The target was the multicomponent Na+:H+ antiporter subunit E from Actinomycetes.

Target sequence: MSVLTLPFRVAWFALWFTGQVVLSAGAVVKDVFTRGQAATPRVVRLPLTSEHDAHTTLLGMFITLTPGTLTLGVVEDAGPSGQAMLVHCMYDDDAETALASLRDMERRVLTAFSVRGGAR

Starting minibinder sequence: GEKFTMSLENGYAKITLKYKNMIYELELLDVDEKFKELGEKLFEKYLKEIDKVEKSGLSPFVKSENIAFILFKFVKEFEKLKKENQ

Co-folded model of the target and the binder:
């Protein structure tokens, strides 16, 4: 990935993220009107793939900006980055679905905001 | 009721807390068998905090967020204690 494509990649991410926020906000509104019947809260452990603090910070920010998910913090992990993120998720059907969504978010953040090509 | 389990599988510790409609699953990596009892003893302290939140008049959303942060605090303290008992 080159720096020349960076503005385009960030713009695509912003459009996608806006759509995700709208959909997630709908789930929260539904939950409010059903008095919590839609919620299945979990704490999910997301092993991080990037060692860059900037990517971790951006990921945590976008997760928390998404209604229904909240970044709790960073913990130790045995993987290459040495870190994992604990995330509170309210509206996923199971842990696997929640983790898949978080991995997709991480992938998109890395693609949008990386200068050296993807995962780094 | 309340159910807390800590199991050890292939160097992974899995903590499951089921409380009414809420399920909190948490995986801890690189937990040797020698740290299992330490983790269980430490978690009992945080179970008291979780129970207080569940018995509060807070909305389910706020309860869930508070319990999630209690679990995060537990993990951070457990990491510290593991390093101190190396």
């Amino acid at each position: 990935m080159s720096v020349l494509t960076l503005p385009f990649r960030v713009a695509w991410f912003a459009l996608w993220f806006t759509g995700q926020v709208v959909l997630s906000a709908g789930a929260v509104v539904k939950d409010v009107f059903t008095r919590g019947q839609a919620a299945t809260p979990r704490v999910v452990r997301l092993p991080l793939t990037s060692e860059h603090d900037a990517h971790t910070t951006l990921l945590g920010m976008f997760i928390t900006l998404t209604p229904g998910t909240l970044t709790l913090g960073v913990v130790e992990d045995a993987g290459p980055s040495g870190q994992a993120m604990l995330v509170h998720c309210m509206y996923d059907d199971d842990a696997e679905t929640a983790l898949a969504s978080l991995r997709d978010m991480e992938r998109r953040v890395l693609t949008a905001f990386s200068v050296r090509g993807g995962a780094r | 009721g309340e159910k807390f389990t800590m199991s050890l599988e292939n160097g992974y510790a899995k903590i499951t807390l089921k409380y009414k409609n809420m399920i909190y699953e948490l995986e801890l990596l690189d937990v040797d068998e020698k740290f299992k009892e330490l983790g269980e003893k430490l978690f009992e302290k945080y179970l008291k905090e979780i129970d207080k939140v569940e018995k509060s008049g807070l909305s389910p959303f706020v309860k869930s967020e508070n319990i999630a942060f209690i679990l995060f605090k537990f993990v951070k303290e457990f990491e510290k204690l593991k390093k101190e008992n190396q």

Nothing here was measured; all structures and outcomes were computed predictions.

## Variant 1

F72M replaced a ring on binder helix 2 that lay against target Leu72, Gly73, Val75 and Leu86. With this edit, the binder was predicted to bind far less tightly, and the starting sequence remained the working design. The variant could not be placed reliably, suggesting that a flexible methionine could not replace a broad ring on this nonpolar patch.

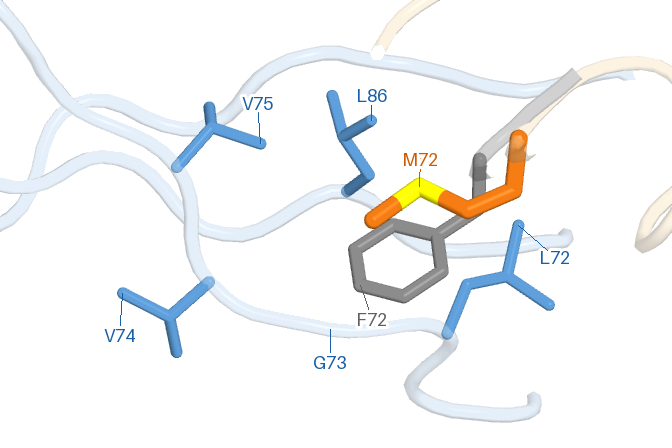
F72M beside target Leu72, Gly73, Val75 and Leu86, with the old side chain gray, the new one orange and target residues blue. Here and below, any dashes link polar atoms that lie close in one sampled model; only those that persist from model to model count as bonds in the text.

## Variant 2

E27D, D30P, F72Y and E79Q were combined. Binder Glu27 had hydrogen-bonded to target Arg45, Asp30 had grazed target Ala78, Phe72 had covered the nonpolar patch, and Glu79 had lain near target Glu76. Predicted binding improved, and all four edits were carried forward.

Binder Tyr72 covered much the same patch, while Asp27 and Pro30 made only light contact. Gln79 kept a hydrogen bond to the target's Glu76 backbone without the like charge, a plausible benefit that was not tested alone.

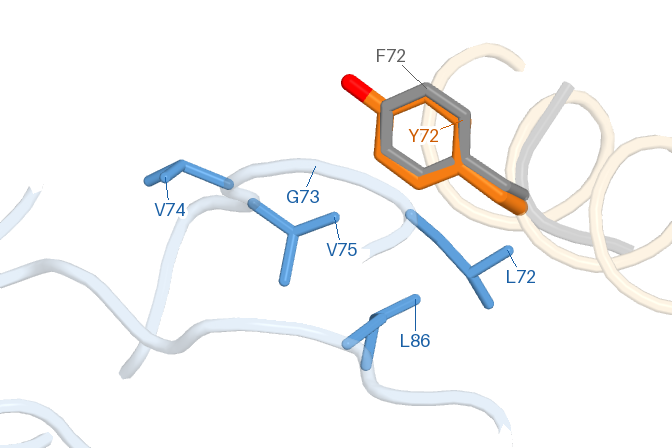
F72Y beside target Leu72, Gly73 and Val75.

## Variant 3

M22F, S64A, Y72E and Q79K altered residues that touched, respectively, target Pro41, His88, the Leu72 patch and Glu76. The set impaired modelled binding severely and was dropped. No dependable complex emerged; placing a charged glutamate on the nonpolar patch may have contributed.

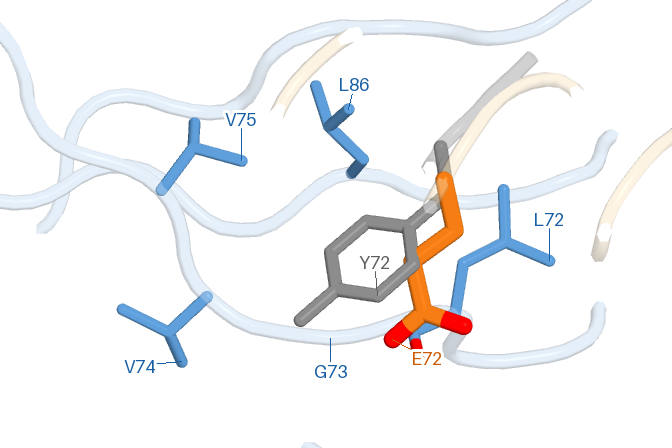
Y72E, laid onto the earlier design's pose, beside target Leu72, Gly73 and Val75.

## Variant 4

V31M changed a binder loop residue without steady target contact, while S64A and Q79D replaced hydrogen-bond partners of target His88 and Glu76. Predicted affinity rose, and this became the working design.

Binder Ala64 nestled against target Pro41 and Met90, nonpolar neighbours suited to a methyl group, and binder Glu25 gained a backbone hydrogen bond with that proline. These gains may have outweighed looser contacts around target Val74 to Glu76, although no single edit could be credited.

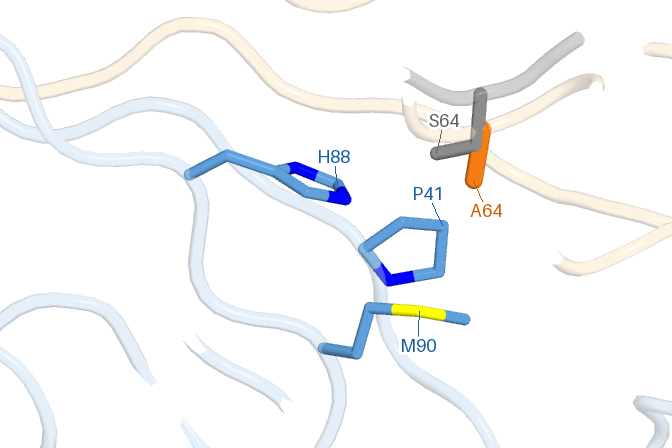
S64A beside target Pro41, His88 and Met90.

## Variant 5

L28N replaced a leucine on binder strand 3 that rested on target Leu99. The edit appeared beneficial to predicted binding and was kept.

Asn28 preserved that contact and added a hydrogen bond to the backbone of target Arg45. Binder Asp27 now paired backbone to backbone with the same arginine, and binder Leu29 leaned on it. The new amide probably anchored this end of the strand.

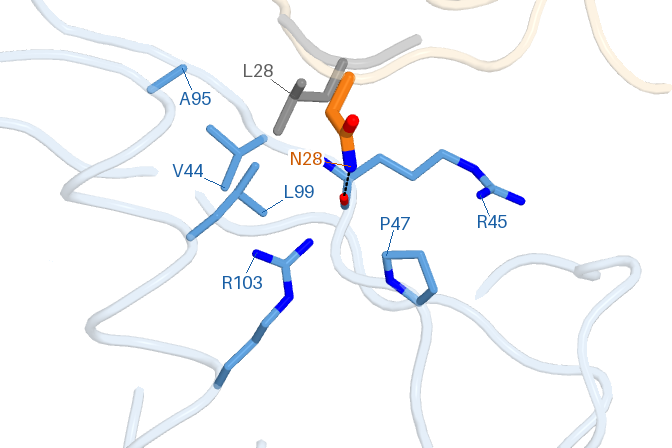
L28N beside target Arg45, Ala95 and Leu99.

## Variant 6

M22W, I23H, E25M and L26E rewrote a stretch running along target Thr40 to Val43, where binder Glu25 formed a salt bridge with target Arg42. The binder was predicted to hold far less tightly, and the edits were discarded.

The pose shifted. Although binder His23 paired with target Val43 and binder Glu26 bridged to target Arg45, the original backbone bonds of binder positions 25 and 27 vanished. The new alignment was apparently a poor substitute.

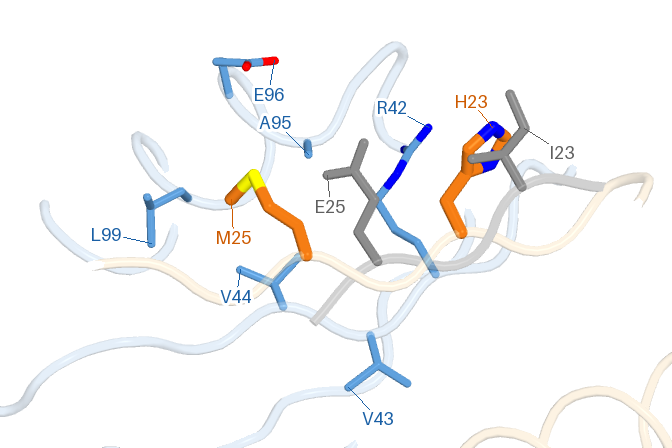
E25M and I23H, with the old binder laid onto the new pose, beside target Arg42, Val43 and Ala95.

## Variant 7

F69N removed a ring that contacted target Leu70 and Leu72. Computed binding held roughly steady, and the working design retained Phe69. Asn69 only brushed target Leu72, so the ring's contacts seemed to contribute little.

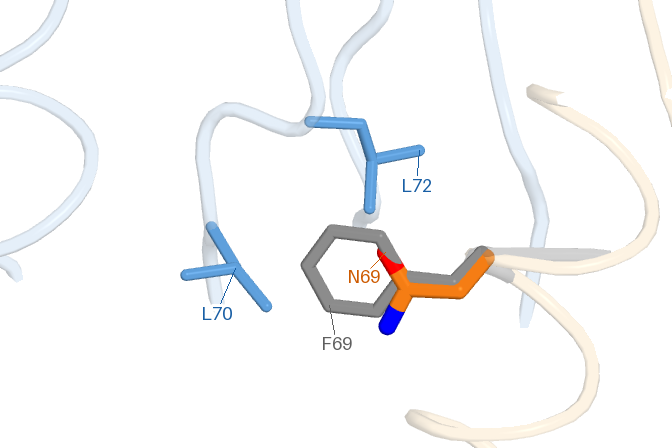
F69N beside target Leu70 and Leu72.

## Variant 8

E25D, L26I and E65Y changed residues lying against target Thr40 to Val43, Val43 and Leu70, respectively. Together they greatly impaired predicted binding and were not kept.

Binder Ile26 still met target Val43, and Tyr65 additionally reached target His88 and Met90. The shorter Asp25 kept the salt bridge but lost the backbone bond to target Pro41, suggesting that charge alone was insufficient there, though the other edits may have shared the blame.

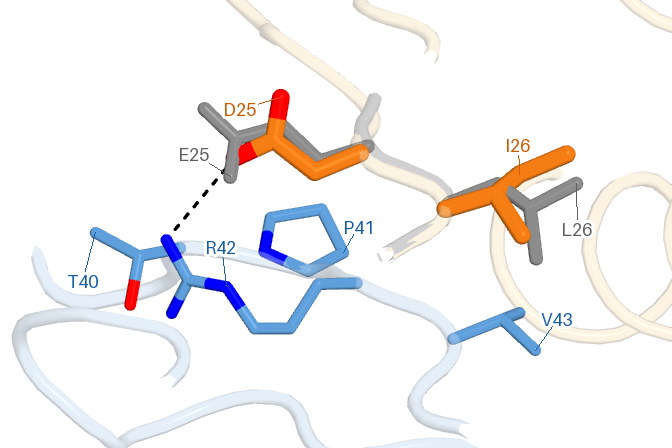
E25D and L26I beside target Thr40, Pro41, Arg42 and Val43.

## Variant 9

E25M, P30W, A68N and V75M replaced the binder's partners for target Arg42, Arg45, Leu72 with His88, and Leu86, respectively. Expected affinity fell steeply, leaving the working design unchanged. The binder found no reliable position. Loss of the salt bridge and crowding by a polar Asn68 were both possible causes.

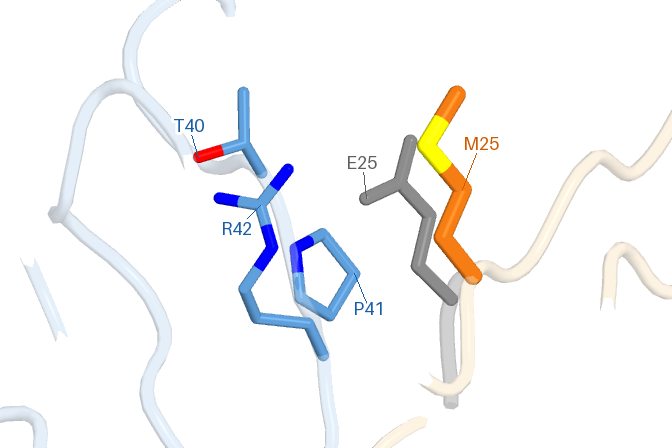
E25M beside target Thr40, Pro41 and Arg42.

## Variant 10

L26F, L29M, P30N and F61V came together. Binder Leu26 had touched target Val43, Leu29 and Pro30 had touched target Arg45, and Phe61 had met target Met90. The set appeared highly detrimental to modelled binding and was rejected.

Phe26 kept its contact, but Met29 and Asn30 only skimmed the arginine, and Val61 had no steady partner. Backbone bonds to target Pro41 and Arg45 also disappeared, as though the strand had loosened at both ends.

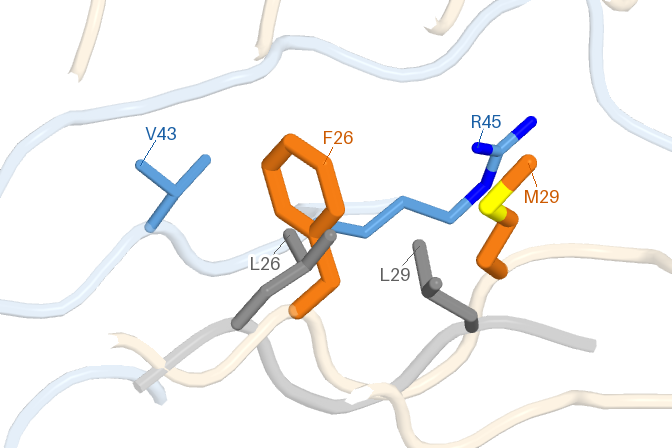
L26F and L29M beside target Val43 and Arg45.

## Variant 11

E25Q and D27L changed residues paired with the target strand around Val43, and F61L changed the ring on target Met90. The binder was predicted to bind much less tightly, so the working design stood. No trustworthy arrangement was obtained, but neutralizing the partner of target Arg42 may have played a part.

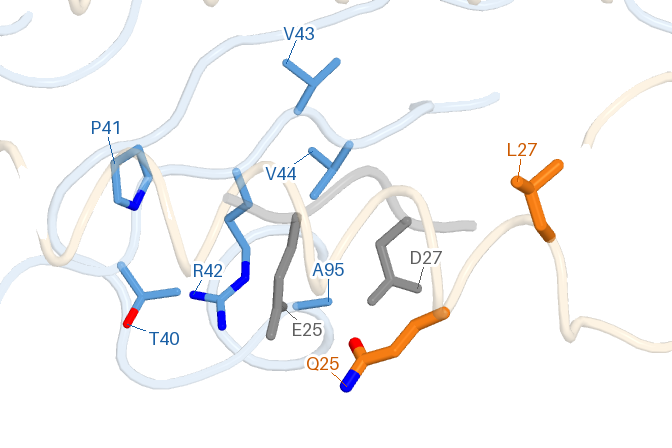
E25Q and D27L, laid onto the earlier design's pose, beside target Arg42, Val43 and Ala95.

## Variant 12

D27P, L29P, E40Y and F69I were tested together. Binder Asp27 had paired with target Val43 and Arg45, Leu29 had touched that arginine, Glu40 had lacked steady contact, and Phe69 had met target Leu70 and Leu72. Predicted binding weakened sharply, and no edit was retained.

Pro27 touched target Arg45 but made no backbone bonds, and binder Asn28 lost its hydrogen bond too. Proline has no backbone NH and fits poorly within paired strands, which probably explained much of the loss.

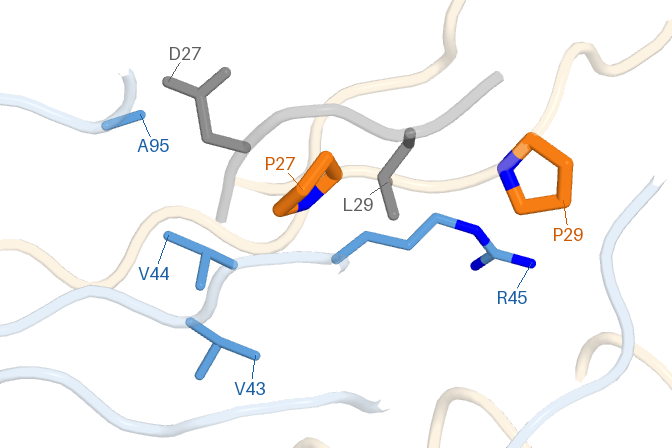
D27P and L29P beside target Val43 and Arg45.

## Variant 13

N28I replaced the asparagine that bonded to the target's Arg45 backbone and touched target Leu99. This lone edit was instructive because it strongly impaired computed binding; Asn28 was retained.

Ile28 contacted target Ala95 and Leu99, but the hydrogen bonds from binder positions 27 and 28 to target Arg45 were gone. As with the original leucine, nonpolar contact seemed worth less than a polar anchor.

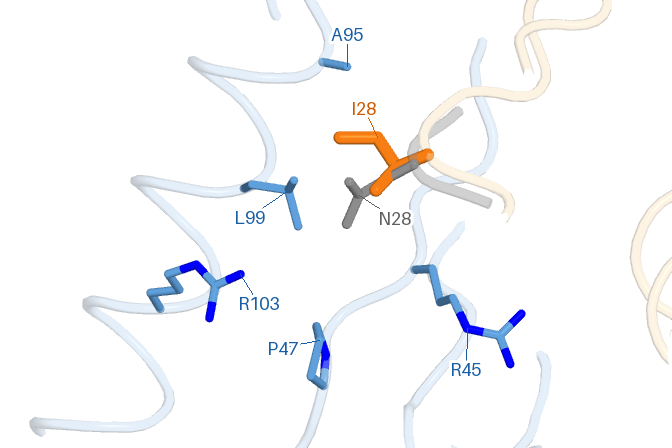
N28I beside target Arg45, Ala95 and Leu99.

## Variant 14

Y24K, L29M and Y72H altered residues resting on target Pro41, Arg45 and the Leu72 patch, respectively. Predicted affinity dropped heavily, and the variant was set aside. Its placement was uncertain. Histidine may have been too small and polar for the patch, although its effect was not isolated.

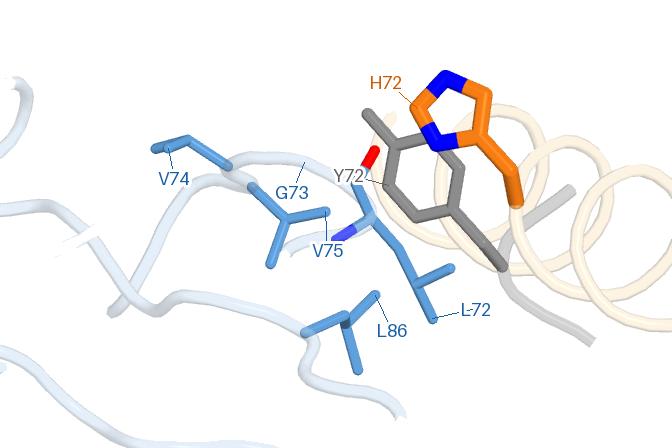
Y72H, laid onto the earlier design's pose, beside target Leu72, Gly73 and Leu86.

## Variant 15

L29R, A64F, A68G and K76R changed residues next to target Arg45, Pro41, Leu72 with His88, and Val75, respectively. The combination appeared very harmful to predicted binding and was not adopted.

Binder Arg29 put a like charge beside target Arg45, Gly68 gave up most of alanine's contact, and Phe64 spread onto target His88 and Met90. Hydrogen bonds along the strand were lost, perhaps through repulsion or because the bulky ring wedged the partners apart.

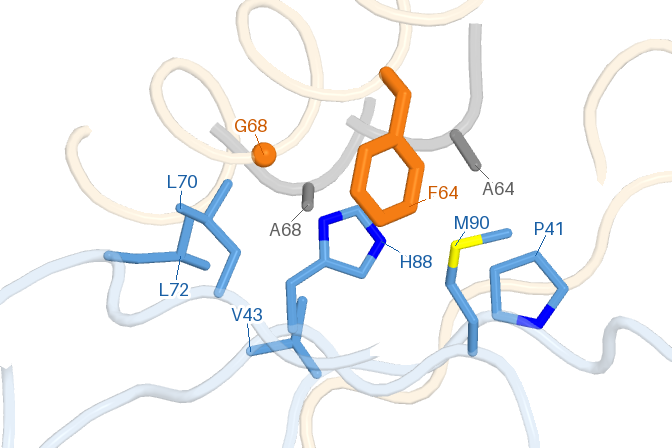
A64F and A68G beside target Pro41, Leu72, His88 and Met90.

## Variant 16

L26E, D27S and V75I replaced residues that contacted target Val43, paired with target Val43 and Arg45, and touched target Leu86, respectively. Modelled binding weakened greatly, and the working design was kept.

Binder Glu26 and Ile75 retained their neighbours, but Ser27 lost the backbone pairing. That loss, or a charge against nonpolar valine, probably outweighed a new salt bridge between binder Asp79 and target Arg45.

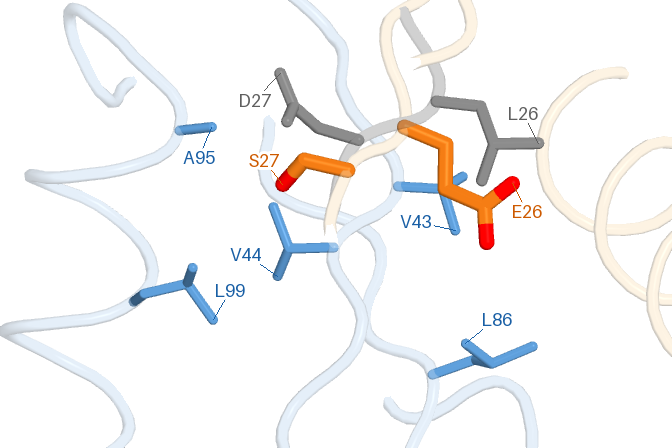
D27S and L26E beside target Val43, Val44 and Ala95.

## Variant 17

A68L enlarged a residue seated against target Leu72 and His88. The binder was predicted to bind far less tightly, and Ala68 stayed. No reliable complex was found, suggesting that leucine did not fit where the helix approached the target closely.

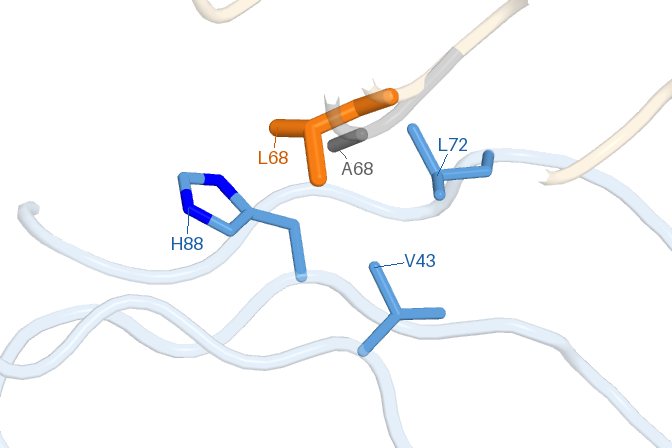
A68L beside target Val43, Leu72 and His88.

## What the predictions favored

The best design was variant 5, predicted to bind far better than the start. It differed from the starting sequence by E27D, L28N, D30P, V31M, S64A, F72Y and E79D.

Final sequence: GEKFTMSLENGYAKITLKYKNMIYELDNLPMDEKFKELGEKLFEKYLKEIDKVEKSGLSPFVKAENIAFILYKFVKEFDKLKKENQ

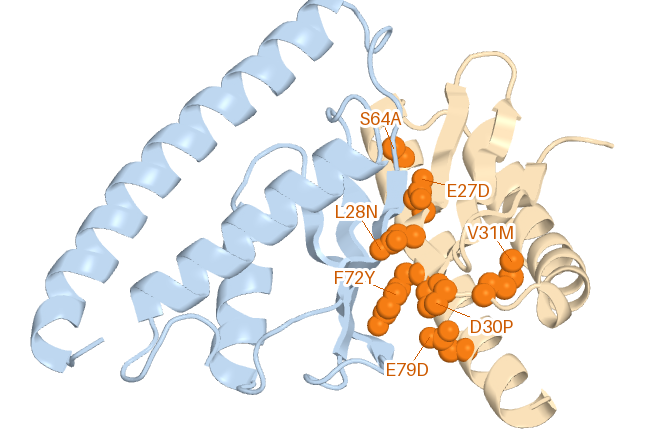
The final complex, with the target pale blue, the binder pale orange and side chains that differ from the start as orange spheres.

The predictions favored a binder strand paired with the target backbone at Pro41, Val43 and Arg45. Along it, they preferred glutamate at binder position 25 facing target Arg42, leucine at 26 against target Val43, aspartate at 27 and a hydrogen-bonding asparagine at 28. Only the last preference was isolated by single edits.

On binder helix 2, they favored phenylalanine or tyrosine at 72 over target Leu72, Gly73 and Leu86, alanine at 68 beside target His88 and, less certainly, alanine at 64 against target Pro41. The ring at binder position 69 appeared dispensable.

The predictions disfavored methionine at binder position 72, bulk at 68 and a nonpolar side chain at 28. Combined edits also argued, more tentatively, against proline at 27 or 29, charges on nonpolar target surfaces and a positive side chain beside target Arg45.